# Reading the interface between a nanobody and a thioredoxin family protein

The target is a thioredoxin family protein from the Terrabacteria group.

Target sequence: MKIVKISAIWCGGCLVMNKVWENIKRNYPSIEIISLDFDMDSEEVEKYNVGEILPVTIFYKNDNEVKRINGEVKEQVLIDVIEELK

The binder is a nanobody (VHH) of 122 residues.

Starting sequence: QVQLQESGGGLVQPGGSLRLSCSASGSSLPLILMGWYRQALGKQRELVANINILGITKYIDSVKGRFTISRDNAKNMVYLQMNSLKPEDTAVYFCNAKAGEIGRDRRPPEYWGQGTQVTVSS

Backbone model:
């Protein structure tokens, strides 16, 4: 399982989720988590077709996108998706 | 209305150096991102380097080690020091900025300068 998360320094919801991502990384150390900055990594970000809302969290299984979350969510929402996709 | 004015372009021999400057005026918001793009004749515009308000930089691979981006936040200036110039660096160089605040949850508006020509020719 791989997760791509896209954020920006102007994005308040992205900042709130920093603690959430710390907890996810600690509890799921085997999950590959790729962090991209919407502004600094713009060329890479283009290929994910990101809309107007940040943060964006994209879940991959076997190199296929299986879930996408737009916007700030509580930690349990991420945990529920991770456990569903196992 | 944010206005960006580039300067410092010109004609230079291979191996030479140029320093581009860009001044921003008219912004009521911080310039959270500033950068340089270039467009060679018949090509699409490409990123050269970015620097955010926190001083974090990014460069495309072809300019790493030769170009240095820096900014002066008090003066709303961004600079591109271009060393060891190659003919492949010939392009119009555009200043770019995004105006906004950290953590405001608003996508910052983006602004462009008119461009300055850099020509590297023997």
């Amino acid at each position: 399982m791989k997760i791509v998360k896209i954020s920006a320094i102007w994005c308040g919801g992205c900042l709130v989720m920093n603690k959430v991502w710390e907890n996810i990384k600690r509890n799921y150390p085997s999950i590959e988590i790729i962090s991209l900055d919407f502004d600094m990594d713009s060329e890479e970000v283009e290929k994910y077709n990101v809309g107007e809302i940040l943060p964006v969290t994209i879940f991959y299984k076997n190199d296929n996108e299986v879930k996408r979350i737009n916007g700030e969510v509580k930690e349990q929402v991420l945990i529920d998706v991770i456990e569903e996709l196992k | 209305q944010v206005q960006l004015q580039e300067s410092g372009g010109g004609l230079v021999q291979p191996g030479g150096s140029l320093r581009l400057s860009c001044s921003a005026s008219g912004s009521s918001l911080p310039l959270i991102l500033m950068g340089w793009y270039r467009q060679a004749l018949g090509k699409q515009r490409e990123l050269v380097a970015n620097i955010n308000i926190l001083g974090i930089t990014k460069y495309i691979d072809s300019v790493k080690g030769r170009f240095t981006i820096s900014r002066d936040n008090a003066k709303n200036m961004v600079y591109l020091q271009m060393n060891s110039l190659k003919p492949e660096d010939t392009a119009v160089y555009f200043c770019n900025a995004k105006a906004g605040e950290i953590g405001r949850d608003r996508r910052p508006p983006e602004y462009w300068g008119q461009g300055t020509q850099v020509t590297v020719s023997s």

The site surrounds the target's C11 and C14, taking in I9, W10, the helix beginning at G12, and stretches near D39 and E52. Initially, the binder's CDR3 runs along target I9, W10 and G12, CDR1 touches W10 and D39, and CDR2 rests on M40. Numbering is sequential along each chain rather than by an antibody scheme.

All structures and effects on binding here are computed from a model of the interface, and none is measured. Each candidate mutates the incumbent, the best binder so far, and is compared with it.

## 1. What does R104S + E110R do?

Prediction: The pair is expected to enhance affinity and becomes the incumbent. In CDR3, R104 makes a backbone hydrogen bond with target W10, whereas serine only grazes that loop. Binder G103 trades its backbone bond with target I9 for one with G12. Position 110 has no steady contact either way. A smaller residue at 104 may let CDR3 settle differently, but the two effects cannot be separated.

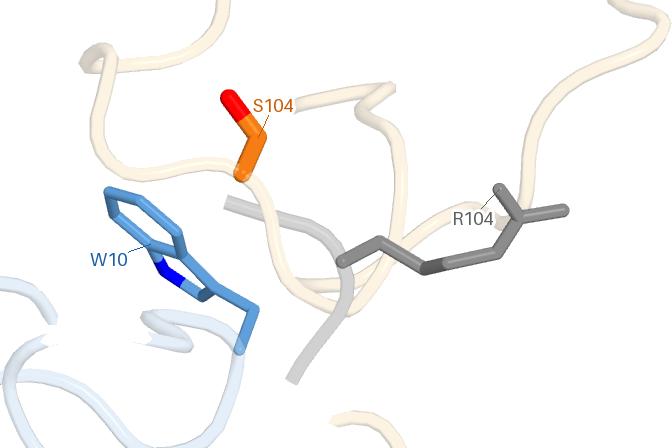
R104S is shown by target W10, with the old side chain gray, the new one orange and target residues blue, as in all the close-ups. Only one of the repeated predictions is pictured each time, with dashes for its possible hydrogen bonds; the text follows the consensus of the predictions, so the two can differ.

## 2. What happens with D105N?

Prediction: Binding is predicted to improve, and the mutation is kept. Both CDR3 residues hydrogen-bond to the backbone of target G12 and G13 and pair backbones with target L54. Aspartate, however, puts a negative charge near target E72. The neutral amide probably relieves that repulsion while preserving the bonds.

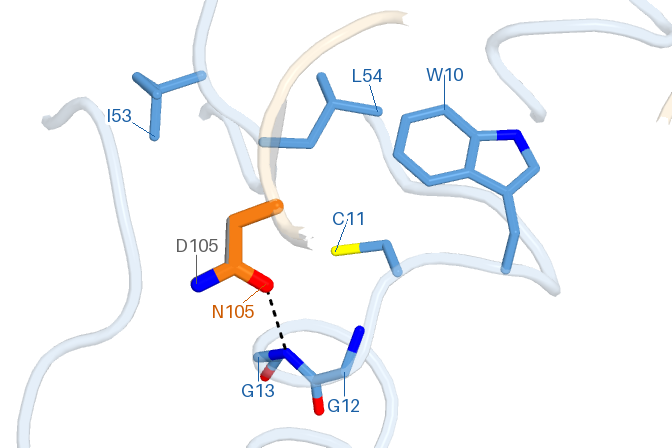
D105N is shown with target W10, C11, G12, G13, I53 and L54.

## 3. How does L54F + S104W fare?

Prediction: This candidate is expected to be a weaker binder, so the incumbent stays. CDR2 position 54 lies against target I9 with either side chain. W104 gains a backbone bond with target W10, but binder G103 loses its bond to target G12, and N105 its bond to G13. Bulk at 104 may displace the loop, though neither mutation is tested alone.

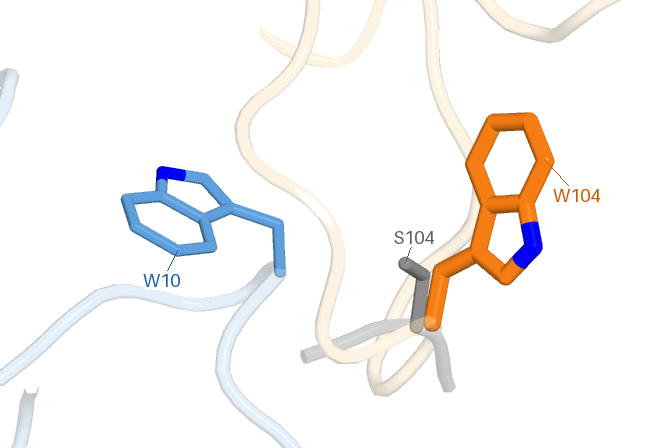
S104W is shown near target W10, with the old binder laid onto the new pose.

## 4. What comes of I53K + S104V?

Prediction: The pair is expected to reduce affinity sharply and is dropped. In CDR2, binder I53 only brushes target I9, and lysine makes no lasting contact. V104 forms a backbone bond with target G12 as binder G103 loses its own. These small exchanges do not explain so large a decline.

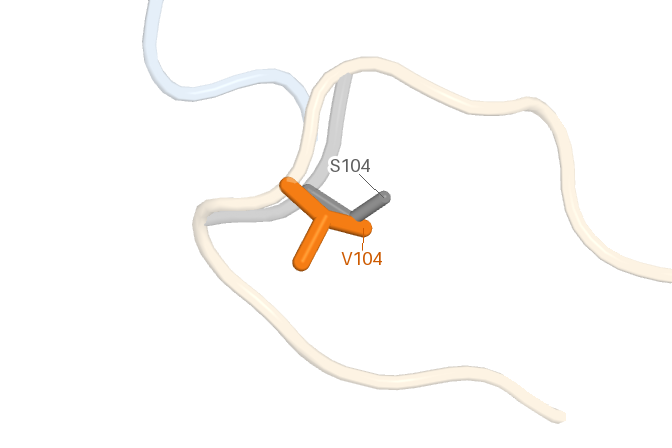
S104V is shown with no target residue close enough to draw.

## 5. What is the effect of R107G?

Prediction: It is predicted to impair binding, and arginine stays. In CDR3, R107 lies against target F38 and E52 and hydrogen-bonds to the backbone of V50 and G51. Glycine retains only the backbone pairing with target E52. The long side chain apparently supplies both a packing surface and hydrogen-bond donors.

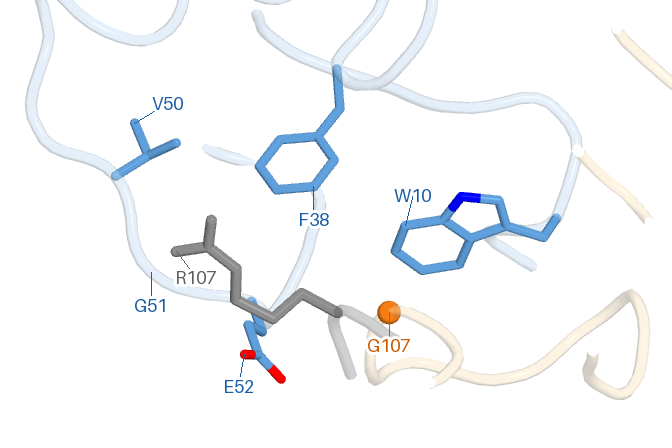
R107G is shown with target W10, F38, V50, G51 and E52.

## 6. How does N105G compare?

Prediction: A weaker binder is expected, so asparagine remains. N105's bonds to target G12, G13 and L54 give way to a backbone bond with W10, and binder G103 shifts its bonding to target I9. Without the amide, CDR3 seems to lose its anchor at the start of the target helix.

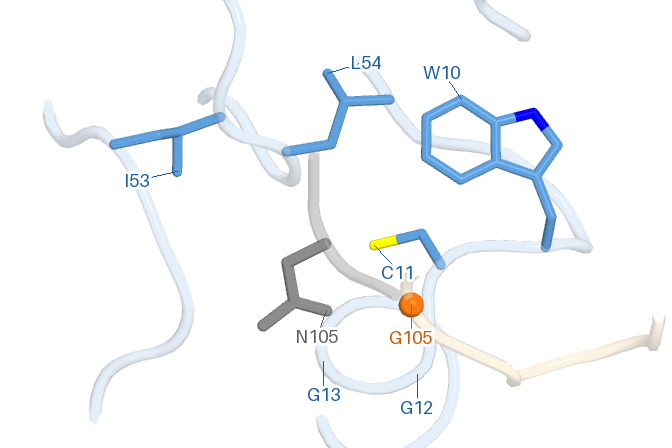
N105G is shown with target W10, C11, G12, G13, I53 and L54.

## 7. What follows from G103F + S104G?

Prediction: The pair is predicted to impair binding severely and is discarded. In the incumbent, G103 pairs its backbone with target W10 and G12, while S104 lightly touches the same loop. The candidate has no reliable pose, so its contacts cannot be read. Crowding by phenylalanine and extra flexibility at 104 are only possibilities.

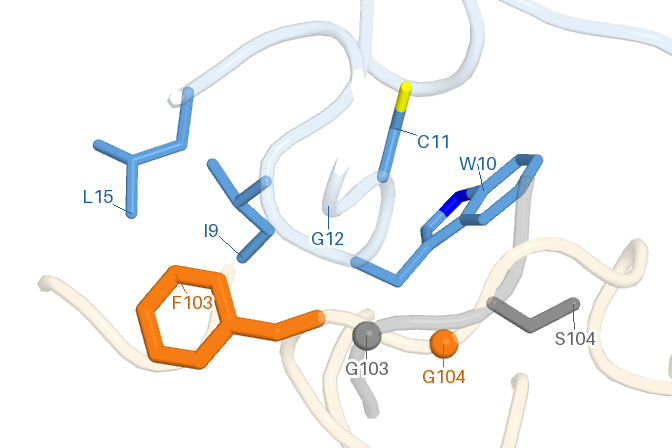
G103F + S104G is shown with target I9, W10, C11, G12 and L15.

## 8. What does L54F + K98G do?

Prediction: This candidate is expected to be a much stronger binder and becomes the incumbent. Glycine removes the salt bridge from CDR3's K98 to target D39, and the pose shifts. Binder position 54 moves from target I9 to L15, binder L33 leaves target D39 for I9 and W10, and framework L47 meets D39.

Better matching of nonpolar surfaces may outweigh the lost bridge. L54F also appears in candidate 3, with the opposite outcome, so its value may depend on its partner mutation.

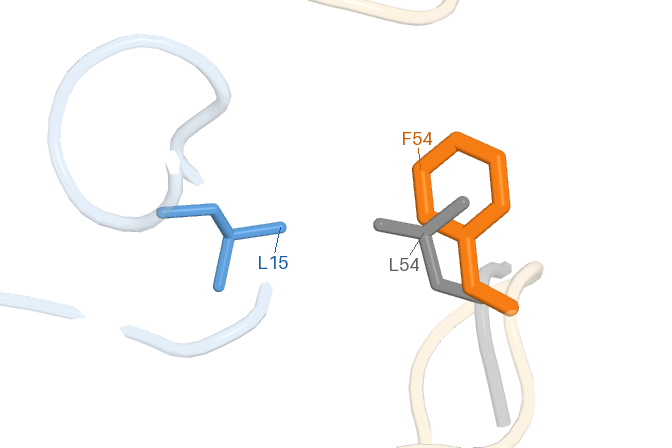
L54F is shown by target L15, with the old binder laid onto the new pose.

## 9. What happens with L33I + R106N?

Prediction: Binding is predicted to be greatly impaired, and neither mutation is kept. The pose shifts, taking CDR1 position 33 from target I9 and W10 to D39 and M40. In CDR3, R106 rests on target I53, whereas asparagine merely skims W10. Either isoleucine's different branching or the shorter reach at 106 could unseat the binder.

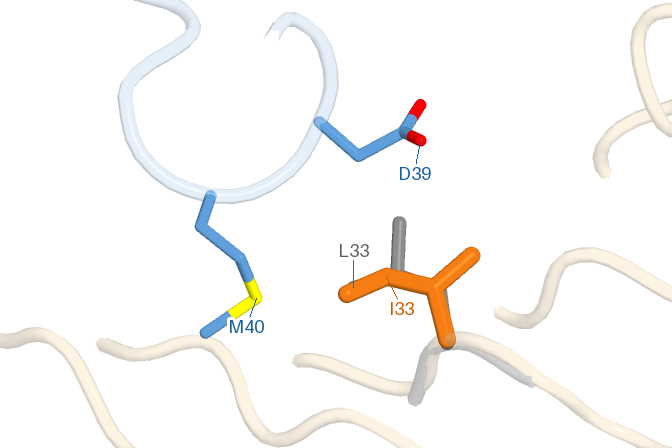
L33I is shown with target D39 and M40, with the old binder laid onto the new pose.

## 10. How does Y59W + N105I fare?

Prediction: The pair is expected to reduce affinity substantially and is set aside. Either aromatic residue at CDR2 position 59 hardly reaches target M40. I105 keeps the backbone pairing with target L54 and lies against I53, but its side chain cannot hydrogen-bond to G13. That loss plausibly contributes, consistent with candidate 6.

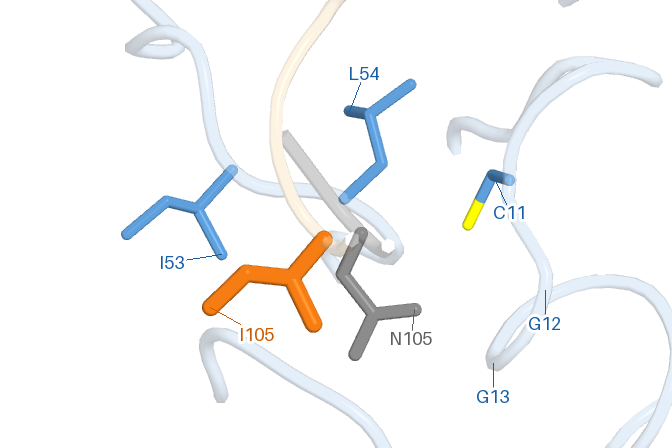
N105I is shown with target C11, G12, G13, I53 and L54.

## 11. What comes of G103A + N105Y?

Prediction: A far weaker binder is expected, leaving the incumbent in place. Position 103 goes from grazing target G12 and G13 to touching L15 and pairing backbones with I9. Y105 sits against target G12, without asparagine's bonds to G13 and L54. The pose shifts, and binder L33 leaves target I9 and W10. The larger residues may not fit the previous arrangement.

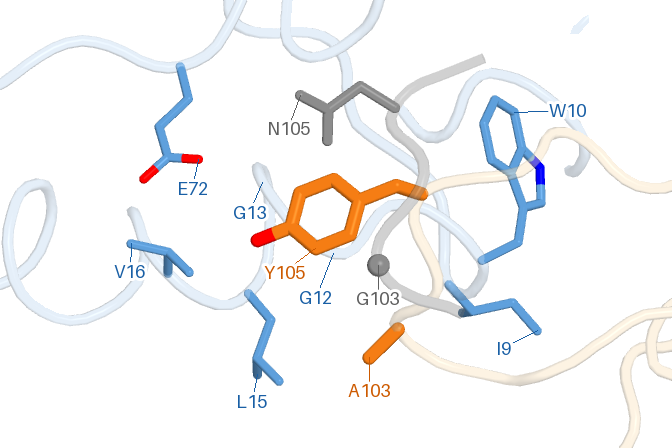
G103A + N105Y is shown with target I9, W10, G12, G13, L15, V16 and E72.

## 12. What is the effect of S28I?

Prediction: Affinity is expected to stay about the same, and the incumbent stands. This CDR1 position makes no steady contact with either side chain, so the added hydrophobic surface presumably has nothing to bury against.

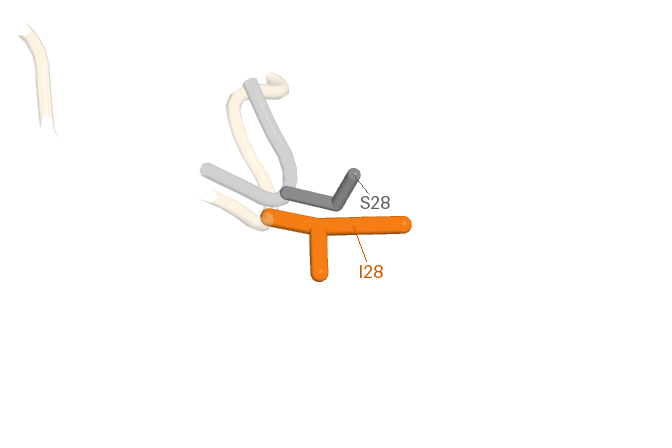
S28I is shown with no target residue near enough to draw.

## 13. How does L33M + N52K compare?

Prediction: The pair is predicted to impair binding markedly and is dropped. M33 keeps leucine's contact with target W10 but loses I9. In CDR2, K52 still touches target I9 but lacks asparagine's hydrogen bond to its backbone, and binder F54 loses target L15. Lysine may be too long to make that close polar contact.

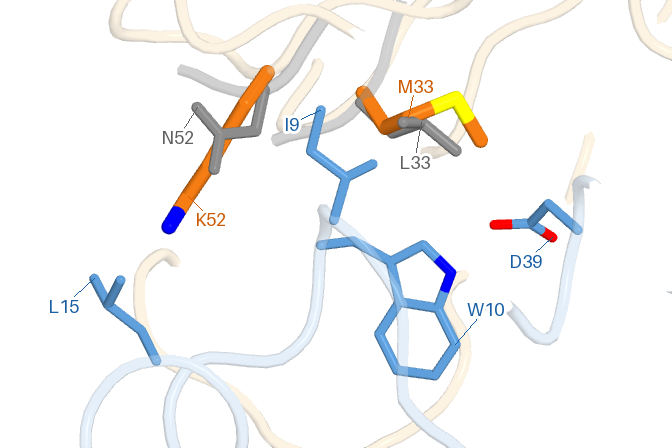
L33M + N52K is shown with target I9, W10, L15 and D39.

## 14. What follows from I51L + F54L?

Prediction: This candidate is expected to be a much weaker binder and is not kept. CDR2 position 51 loses its faint contact with target I9, and binder position 54 returns from target L15 to I9. The pose shifts, sending binder L33 back to target D39. The ring may help hold the incumbent's pose, although I51L could also disturb CDR2.

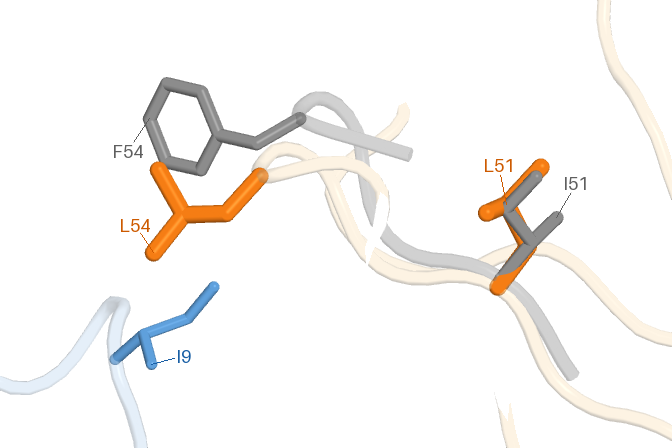
I51L + F54L is shown near target I9, with the old binder laid onto the new pose.

## 15. What does S104A + N105G do?

Prediction: A large reduction in affinity is expected, so the incumbent stays. S104's bond to target G12 and N105's bonds to G13 and L54 are all replaced by backbone bonds with W10. The pose shifts, and binder L33 again leaves target I9 and W10. The change at 105 echoes candidate 6, suggesting that the missing amide contributes.

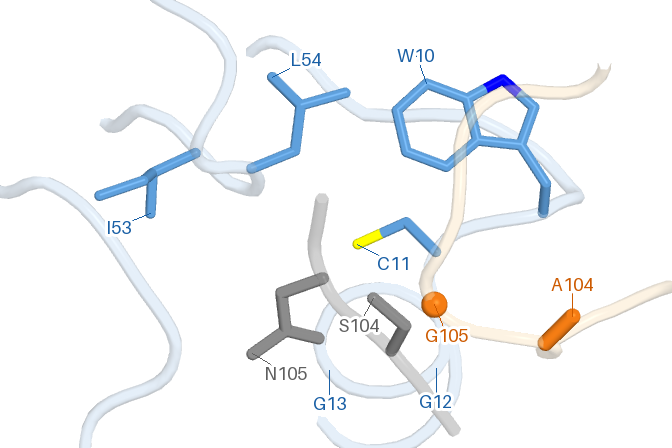
S104A + N105G is shown with target W10, C11, G12, G13, I53 and L54.

## 16. What happens with N52S + I102R?

Prediction: The pair is predicted to improve binding and becomes the incumbent. S52 preserves the hydrogen bond to the backbone of target I9 and also touches W10. Binder F54 gains contact with target W10 and G12. CDR3 position 102 has no steady contact before or after. The shorter serine may let CDR2 approach more closely, though a contribution from arginine cannot be excluded.

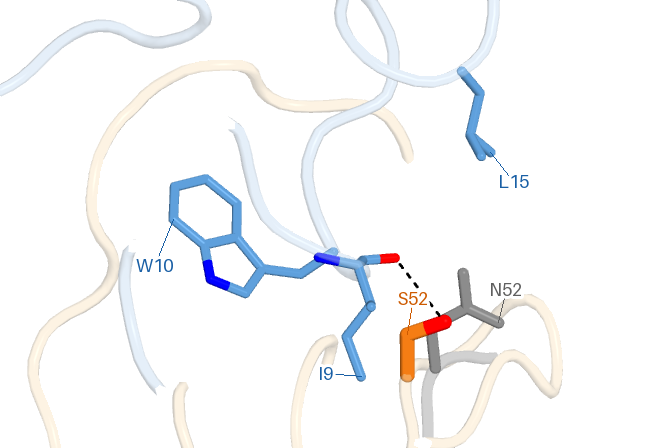
N52S is shown with target I9, W10 and L15.

## 17. How does L33Q + I56V fare?

Prediction: Binding is predicted to be essentially unchanged, and the incumbent remains. Q33 keeps target W10 but loses I9, while V56 in CDR2 keeps target I9 but loses L15. New hydrogen bonds, from binder N50 to target D39 and from binder R107 to the backbone of target G51, may offset the reduced packing.

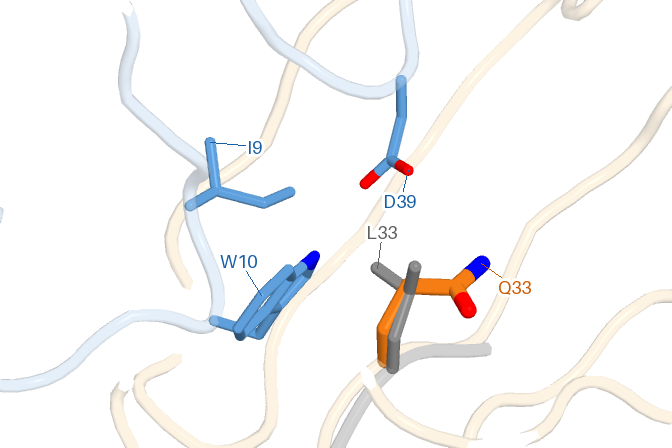
L33Q is shown with target I9, W10 and D39.

## 18. What comes of S52N + F54L?

Prediction: These reversions are expected to reduce affinity and are discarded. N52 keeps the bond to target I9 but loses W10. F54 covers target W10, G12 and L15, whereas leucine only grazes L15. The broad ring probably fills this surface better, though both mutations remove contacts.

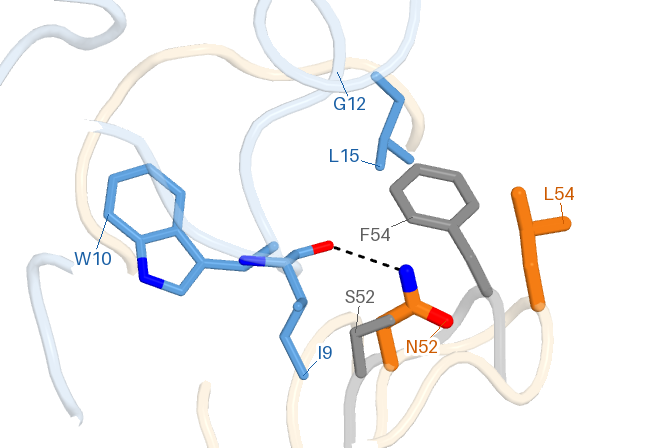
S52N + F54L is shown with target I9, W10, G12 and L15.

## 19. What is the effect of S52I + S104V?

Prediction: The candidate is expected to be a far weaker binder and is dropped. I52 touches target I9 but cannot make serine's hydrogen bond. V104 lacks the backbone bond with target G12, and binder F54 loses target W10 and G12. Branched nonpolar side chains may hold both loops away from the target.

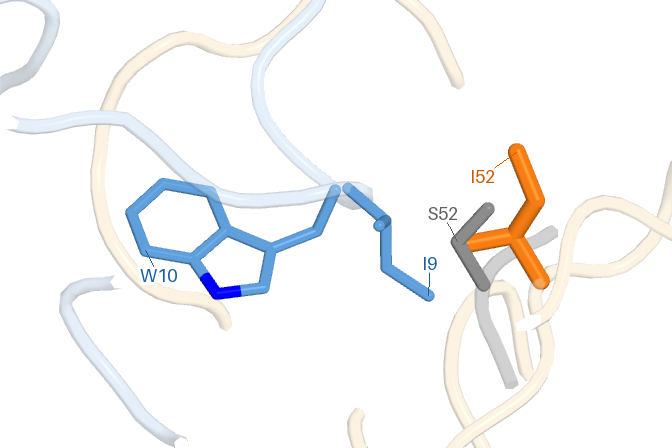
S52I is shown with target I9 and W10.

## The resulting design

Candidate 16 is the best overall, carrying N52S + L54F + K98G + I102R + R104S + D105N + E110R. It is predicted to bind much more strongly than the starting nanobody, with a confidently modelled interface.

Final sequence: QVQLQESGGGLVQPGGSLRLSCSASGSSLPLILMGWYRQALGKQRELVANISIFGITKYIDSVKGRFTISRDNAKNMVYLQMNSLKPEDTAVYFCNAGAGERGSNRRPPRYWGQGTQVTVSS

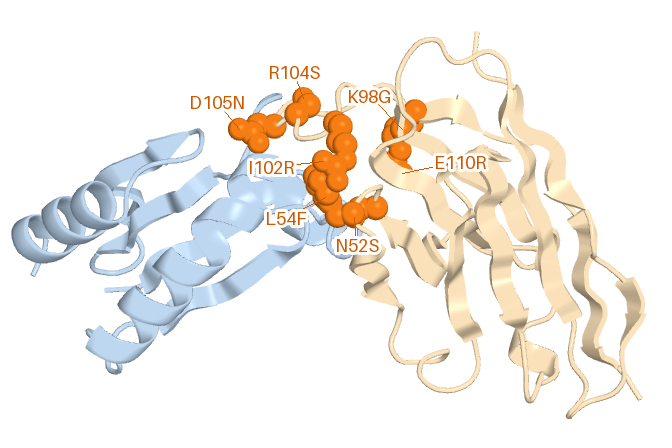
The whole final complex is shown with the target pale blue, the binder pale orange and side chains that differ from the start as orange spheres.

## What this target wants from a binder

The predictions favor nonpolar cover for target I9, W10 and L15, supplied by binder I32, L33, F54, I56 and P108, with some tolerance for L33Q + I56V. They favor an aromatic ring at binder 54 in this pose, and a small hydrogen-bonding residue at 52 for the backbone of target I9.

In CDR3, they favor glycine at 103, serine at 104 and a neutral amide at 105, bonding along target G12, G13 and L54. The long arginines at 106 and 107 lie across target E52, I53 and F38. At the other edge, binder L47 and K58 meet target M40, and R110 forms a salt bridge with target D39. The evidence is clearest for N105 and R107, whose positions are mutated singly.

The predictions disfavor negative charge near target E72 and glycine at binder 105 or 107. Less certainly, since the mutations come in pairs, they disfavor bulk at 103 to 105 and lysine or isoleucine at 52. They give no reason to add hydrophobic surface at a position such as 28, which does not reach the target.